# Side-chain changes at the interface of a minibinder and a ROK family protein

The surface covered by the binder on its target, a ROK family protein from Spirosomataceae, consisted of largely nonpolar strands bordered by loops rich in polar and charged residues. The binder was a 63-residue miniprotein that laid two helices and a short N-terminal loop across this surface.

Target sequence: MEKPIYNIESSSDRLLYEFESNSDHKMIKKAVVYLPIKQDPNLYELIFGDLQDDGTIDVQTVSNNQDIVLILNTVIKTLYHFFELYPSKTVIFTGSSASRNRLYRAVISKLINEKFDIFGITFDDEIELFVPNKNYFAFQICLKQ

Starting binder sequence: MRYTKKKLLKIYKEEAIDFLEEMAEIQRKMEKEGASEELRKEYKRAENLLEITLDVIYRLQNR

The two are predicted to dock like this:
């Protein structure tokens, strides 16, 4: 079942995605980056935020045009698009704030019972299968085998 | 592979060093060849990623 998303511009290596959240009053540029980790070739960090005019990404601010579901669906689409090219890789992401971690829990909740194995990294340095409504330091996601 | 906070801390500390080294290399290029628009953008990108990485390191050590 397809869900509405914003139009996405993606890089040829599928590691950079850009889209625009628009309303009558403002436009907010958004970026999703899958950053390869040099130390571990199987690991990518998902970086999501507001794309600034100078090309940098603001990962602190939570902004939207009353369109959070549309934004989340768009981020989820980038995850599927990434894994089409990188099916054996692991994606890690963590929120810079409680507000951002709540956004990431919402993304992950839409992926439960989908193609993914999803783990939460606890504040006590443990890792477990994702439990809805539980706080985690970070999230780890990969395709089911 | 499952990643614990301890493993992530080691990984992210090495990532921070890599970004610092990248910035130093870009700076040397700019001093030698001139600060083109492309080199300035590369420097700014590396600086942004370093800042994001240092924030993660801080949170790993203090949460």
């Amino acid at each position: 079942m397809e869900k509405p998303i914003y139009n996405i511009e993606s890089s040829s290596d599928r590691l950079l995605y850009e889209f625009e959240s628009n309303s009558d009053h403002k436009m907010i540029k958004k970026a999703v980056v899958y950053l390869p980790i040099k130390q571990d070739p199987n690991l990518y960090e998902l970086i999501f935020g507001d794309l600034q005019d100078d090309g940098t990404i603001d990962v602190q601010t939570v902004s939207n045009n009353q369109d959070i579901v549309l934004i989340l669906n768009t981020v989820i689409k980038t995850l599927y698009h990434f894994f089409e090219l990188y099916p054996s890789k692991t994606v890690i992401f963590t929120g810079s704030s409680a507000s951002r971690n709540r956004l990431y829990r919402a993304v992950i909740s839409k992926l439960i019972n989908e193609k993914f194995d999803i783990f939460g990294i606890t504040f006590d340095d443990e890792i477990e299968l994702f439990v809805p409504n539980k706080n985690y330091f970070a999230f780890q996601i990969c395709l089911k085998q | 592979m499952r990643y614990t906070k301890k493993k992530l801390l080691k990984i992210y500390k090495e990532e921070a060093i890599d970004f610092l080294e990248e910035m130093a290399e870009i700076q040397r290029k700019m001093e030698k060849e001139g600060a083109s628009e492309e080199l300035r953008k590369e420097y700014k990108r590396a600086e942004n990623l370093l800042e994001i990485t240092l924030d993660v390191i801080y949170r790993l050590q203090n949460r």

All structures and binding outcomes described here were computed predictions, not measurements. Each candidate was made from the best design so far and compared with it. Every swap was in the binder, and because swaps came in groups, individual contributions could only be inferred.

## 1. K6E/N48H

K6E/N48H was predicted to impair binding severely. On helix 1, the backbone of K6 had hydrogen-bonded to target D125; E6 lost that bond and brought a negative charge near the aspartate. On helix 2, H48 preserved the asparagine's contacts with target T56 and I57, making repulsion at position 6 the likelier cause.

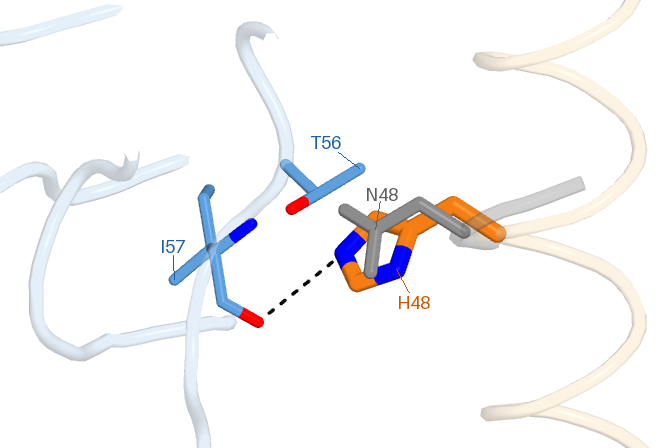
N48H beside target T56 and I57, with the old side chain in gray, the new one in orange and target residues in blue. Each close-up shows one of several predicted models, with close polar atoms joined by dashes; the discussion ignores those that don't recur across predictions.

## 2. L8V/N48A/R59Y

Predicted affinity was far lower for L8V/N48A/R59Y, and the complex could not be modelled reliably. Binder L8 had only grazed target I121, but on helix 2, N48 had hydrogen-bonded to the target's I57 backbone, and R59 to its T94 and G95. Alanine and tyrosine probably could not reproduce those bonds.

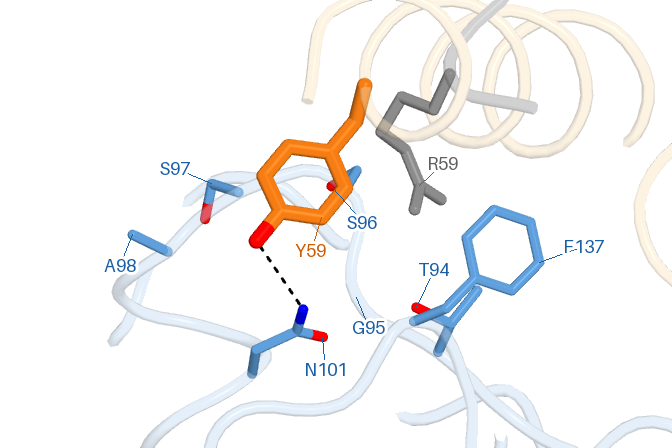
R59Y among target T94, G95, S96 and F137.

## 3. T4R/E15K

T4R/E15K was expected to reduce affinity sharply. In the N-terminal loop, R4 gained a hydrogen bond to the backbone of target D125, while binder K6 lost its bond to that residue. On helix 1, K15 formed a salt bridge with target E45 but gave up the glutamate's bond to the target's K38 backbone. The new interactions apparently did not compensate for those displaced.

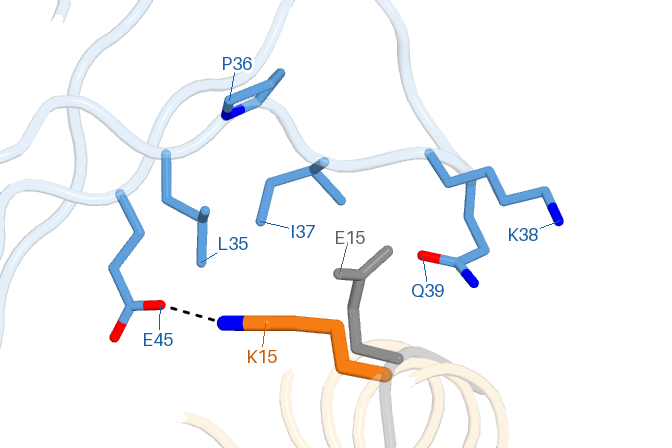
E15K near target I37, K38 and E45.

## 4. R2K/Y3I/K44R

R2K/Y3I/K44R was predicted to diminish binding greatly, and no dependable bound structure emerged. The swaps at positions 2 and 44 conserved charge, so suspicion fell on the loop residue Y3, which had hydrogen-bonded to target D40 and rested against target L43 and T90. Isoleucine lacks both its reach and its hydroxyl.

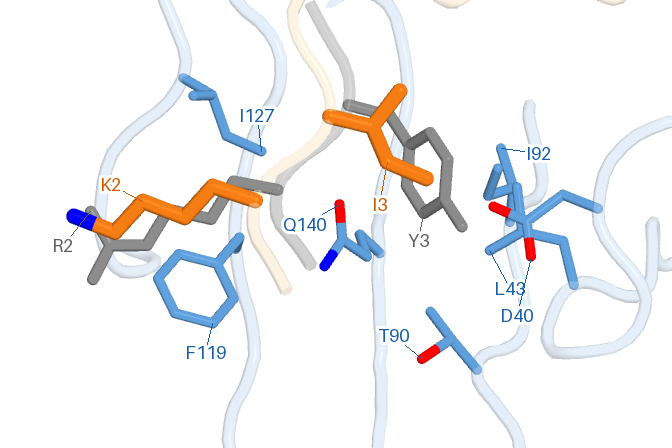
Y3I and R2K with target D40, L43, T90, F119 and I127.

## 5. L8I/E21I/V56I

With L8I/E21I/V56I, predicted affinity was much lower. On helix 1, I8 gained contact with target I92 and I121, while position 21 made no lasting contact before or after. On helix 2, I56 met target T94 less closely than valine had, and binder R59 lost its hydrogen bond to T94 and its contact with target F137. This disturbance may have outweighed the added packing.

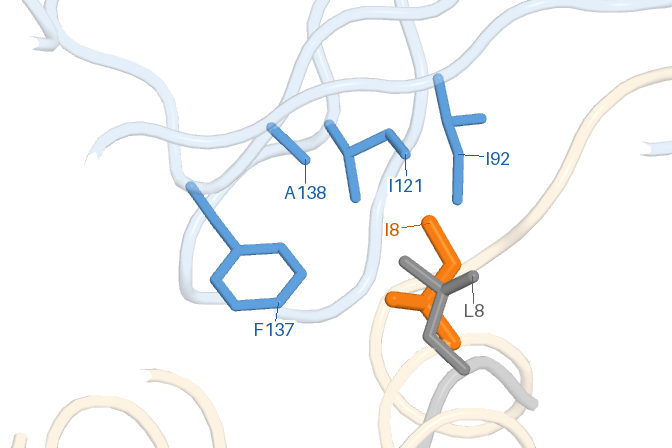
L8I beside target I92, I121 and F137.

## 6. E15A/D55E

E15A/D55E was predicted to impair binding substantially. Binder E15 had lain against target I37 and bonded to the K38 backbone, whereas alanine merely brushed target Q39. Position 55 on helix 2 stayed peripheral, suggesting that the loosened hold on this target loop mattered more.

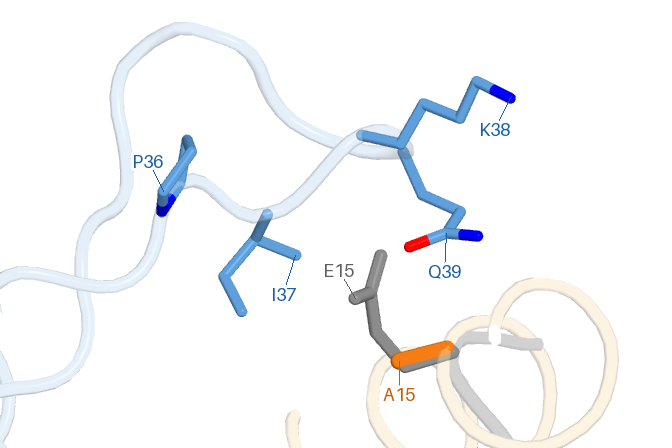
E15A alongside target P36, I37, K38 and Q39.

## 7. I11S/N48F

I11S/N48F was expected to reduce affinity steeply, and the binder's placement became uncertain. On helix 1, I11 had lightly touched target I37, Q39 and L43, a partly nonpolar setting that serine may suit poorly. Phenylalanine at binder position 48 added bulk and offered no side-chain hydrogen bond to the target's I57 backbone.

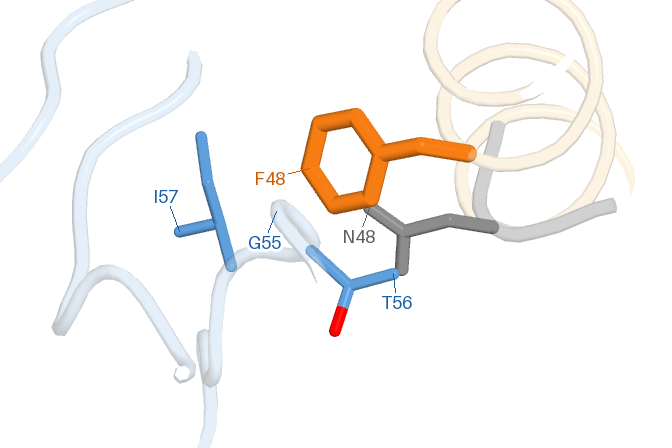
N48F next to target G55, T56 and I57.

## 8. Y3I/E15A

Y3I/E15A had far lower predicted affinity and yielded no trustworthy complex. Both swaps had appeared in earlier unfavorable candidates. Together they removed the side chains that bonded to target D40 and K38, plausibly releasing the same target loop at both sites.

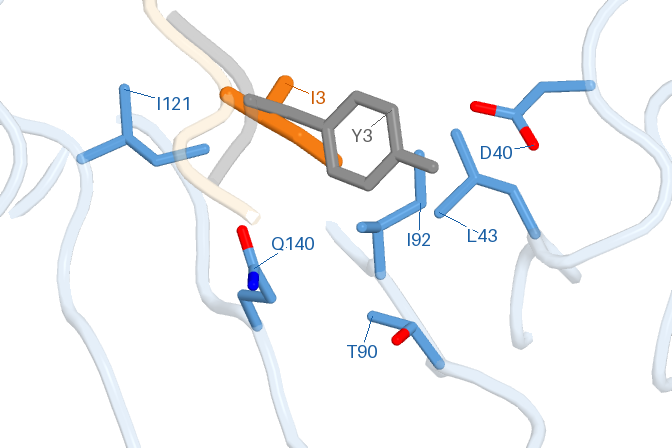
Y3I among target D40, L43, T90 and Q140.

## 9. R2M/Y12R/D55N

R2M/Y12R/D55N was predicted to diminish binding strongly, leaving the new contacts unresolved. Binder R2 had rested on target F119 and I127, which should tolerate methionine, and binder D55 had scarcely reached the target. The likelier liability was losing Y12 on helix 1, which both leaned on and hydrogen-bonded to target E45.

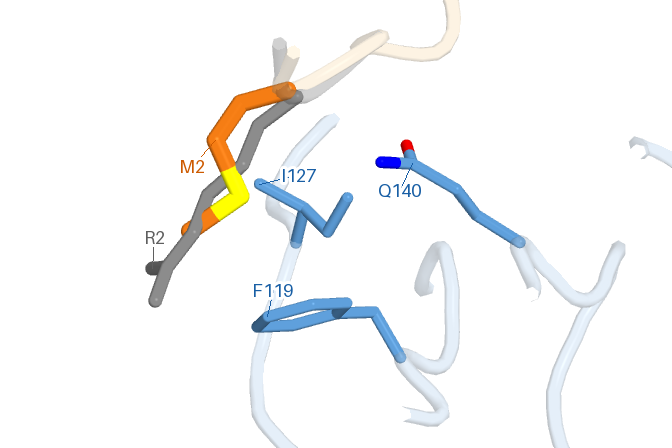
R2M beside target F119, I127 and Q140.

## 10. K5S/K6H/I52M

Predicted affinity was lower for K5S/K6H/I52M. At the start of helix 1, S5 added hydrogen bonding to target D125 but lost the lysine's contacts with target F123 and F137; H6 kept its backbone bond. On helix 2, M52 reached target I57 as well as I47 and V59, while binder V56 slipped from target T94. Lost packing may have outweighed these gains, and the starting sequence remained the best design so far.

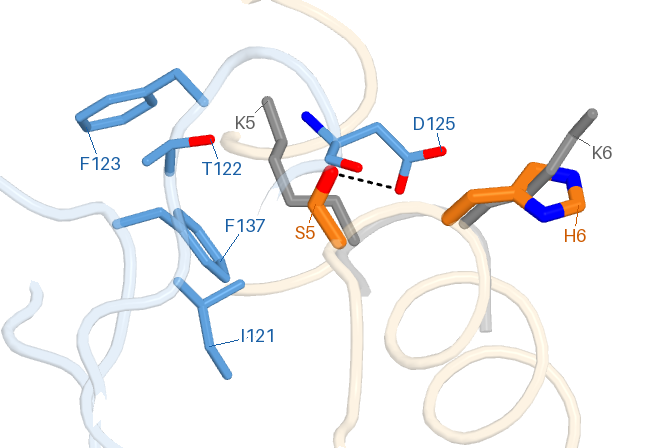
K5S and K6H near target F123, D125 and F137.

## 11. R2L/E15Q

R2L/E15Q was predicted to improve binding. L2 kept the arginine's contacts with target F119 and I127, presumably suiting that nonpolar patch better. Q15 retained the contacts with target I37 and K38 and added a hydrogen bond to the P36 backbone. Unlike a carboxylate, its amide can donate as well as accept hydrogen bonds. Both swaps were carried forward.

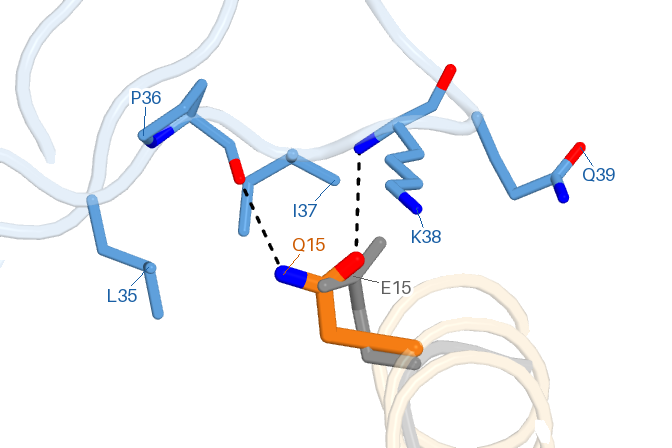
E15Q alongside target P36, I37 and K38.

## 12. L49N/I52V/D55F

L49N/I52V/D55F was expected to reduce affinity greatly, and no convincing bound arrangement was found. On helix 2, L49 had contacted target L35, and I52 had covered target I47 and V59. Making one polar and the other shorter probably weakened this hydrophobic cluster. The effect of phenylalanine at the marginal position 55 was unclear.

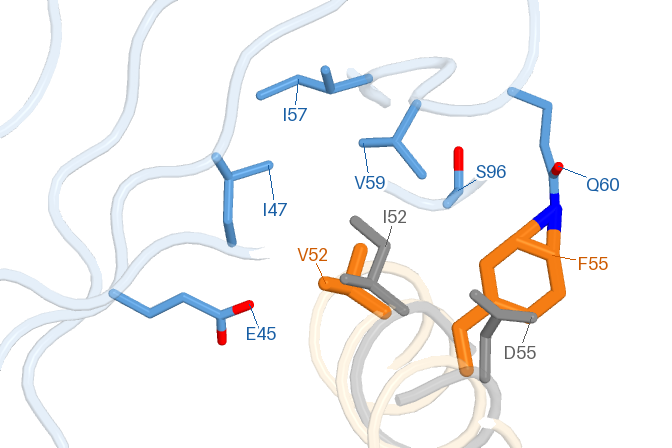
I52V and D55F with target I47, V59, Q60 and S96.

## 13. T4M/Y12R

For T4M/Y12R, predicted affinity was much lower, and the binder could not be positioned with confidence. In the best design so far, T4 lay against target I127 and Y12 bonded to target E45. This second setback involving Y12R suggested that an opposite charge was no substitute for tyrosine's ring and hydroxyl.

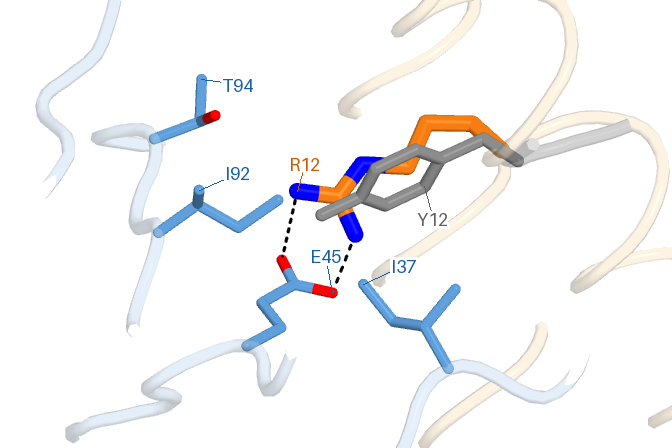
Y12R among target I37, E45, I92 and T94.

## 14. L8K/L60A

L8K/L60A was predicted to impair binding heavily, and its bound geometry remained undetermined. Binder L8 had by now settled against target I92, and L60, late in helix 2, touched target F137. A charge at the first site and a truncation at the second probably undermined this nonpolar packing.

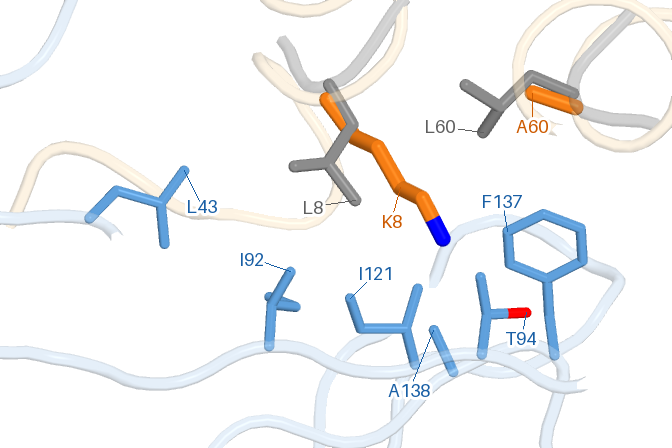
L8K and L60A, overlaid on the earlier design's pose, with target I92, I121 and F137.

## 15. D18S/R45I/L49F

D18S/R45I/L49F was predicted to boost binding. Where leucine had contacted only target L35, F49 spanned V33, L35 and I47. Binder I45 rested on target G55, whereas arginine had made no steady contact. On helix 1, S18 stayed against target K38 but lost the aspartate's bond to target Q39. Broader hydrophobic coverage plausibly explained the gain, and all three swaps were retained.

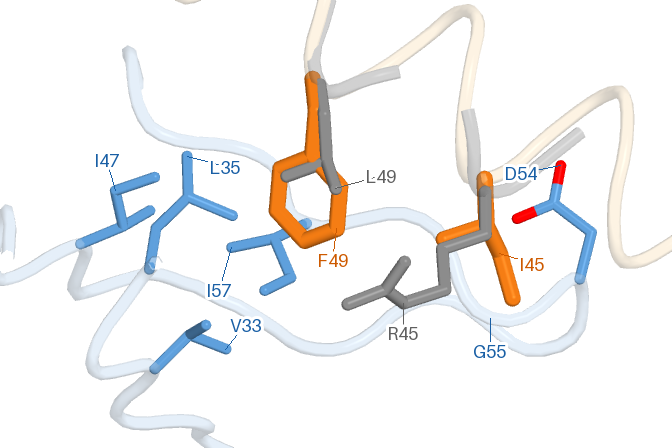
L49F and R45I near target V33, L35, I47 and G55.

## 16. I45Y/V56A

I45Y/V56A was expected to reduce affinity. Despite its size, Y45 contacted only target G55, as isoleucine had. A56 lost the valine's contact with target T94 and only skimmed target F137. Together with the earlier V56I candidate, this hinted that valine was well sized for the site.

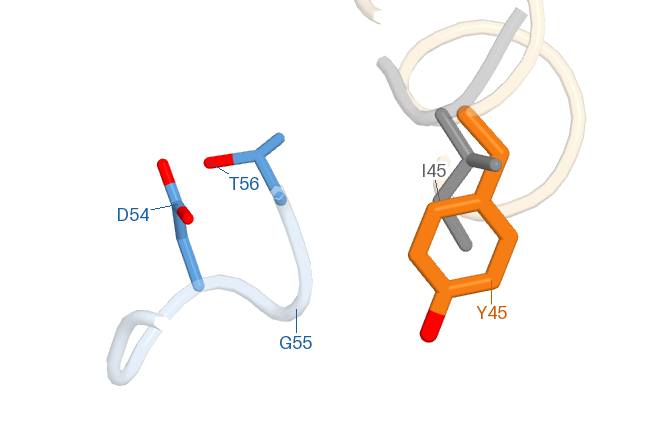
I45Y beside target D54, G55 and T56.

## The final design and what the target favors

The best design overall was candidate 15, which carried R2L/E15Q/D18S/R45I/L49F. Its predicted affinity was far higher than that of the starting design, and its interface was modelled with confidence.

Final binder sequence: MLYTKKKLLKIYKEQAISFLEEMAEIQRKMEKEGASEELRKEYKIAENFLEITLDVIYRLQNR

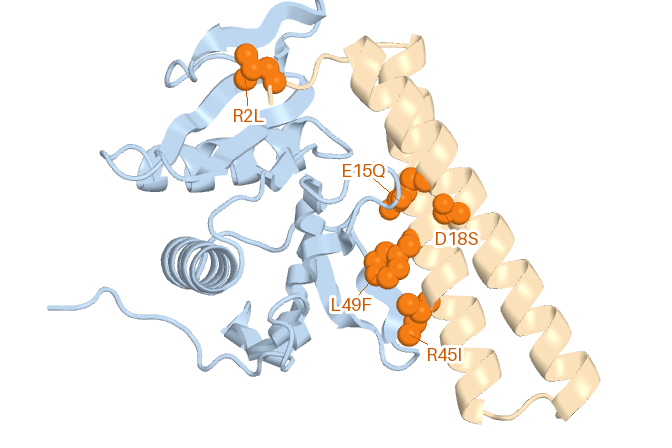
The whole final complex, with the target in pale blue, the binder in pale orange and side chains that differ from the start as orange spheres.

The predictions favored hydrophobic side chains over the target's nonpolar strands: leucine at binder position 2 against target F119 and I127, phenylalanine at 49 across target V33, L35 and I47, isoleucine at 52 on target I47 and V59, and leucine at 60 on target F137. Binder I45 and V56 extended this coverage to target G55 and T94, respectively.

Around this packing, they favored well-placed hydrogen bonds, often to the target's backbone. Binder Q15 engaged target P36 and K38, binder N48 target I57, binder K5 target F123, and binder R59 target T94 and G95. Tyrosines at binder positions 3 and 12 met target D40 and E45, and binder K44 formed a salt bridge with target D54.

Although no swap was tested alone, the predictions argued against replacing either tyrosine, placing an acid beside target D125, removing the hydrogen-bonding groups at binder positions 15 and 48, and making the hydrophobic contacts smaller or polar. They favored designs that extended contacts while keeping these anchors in place.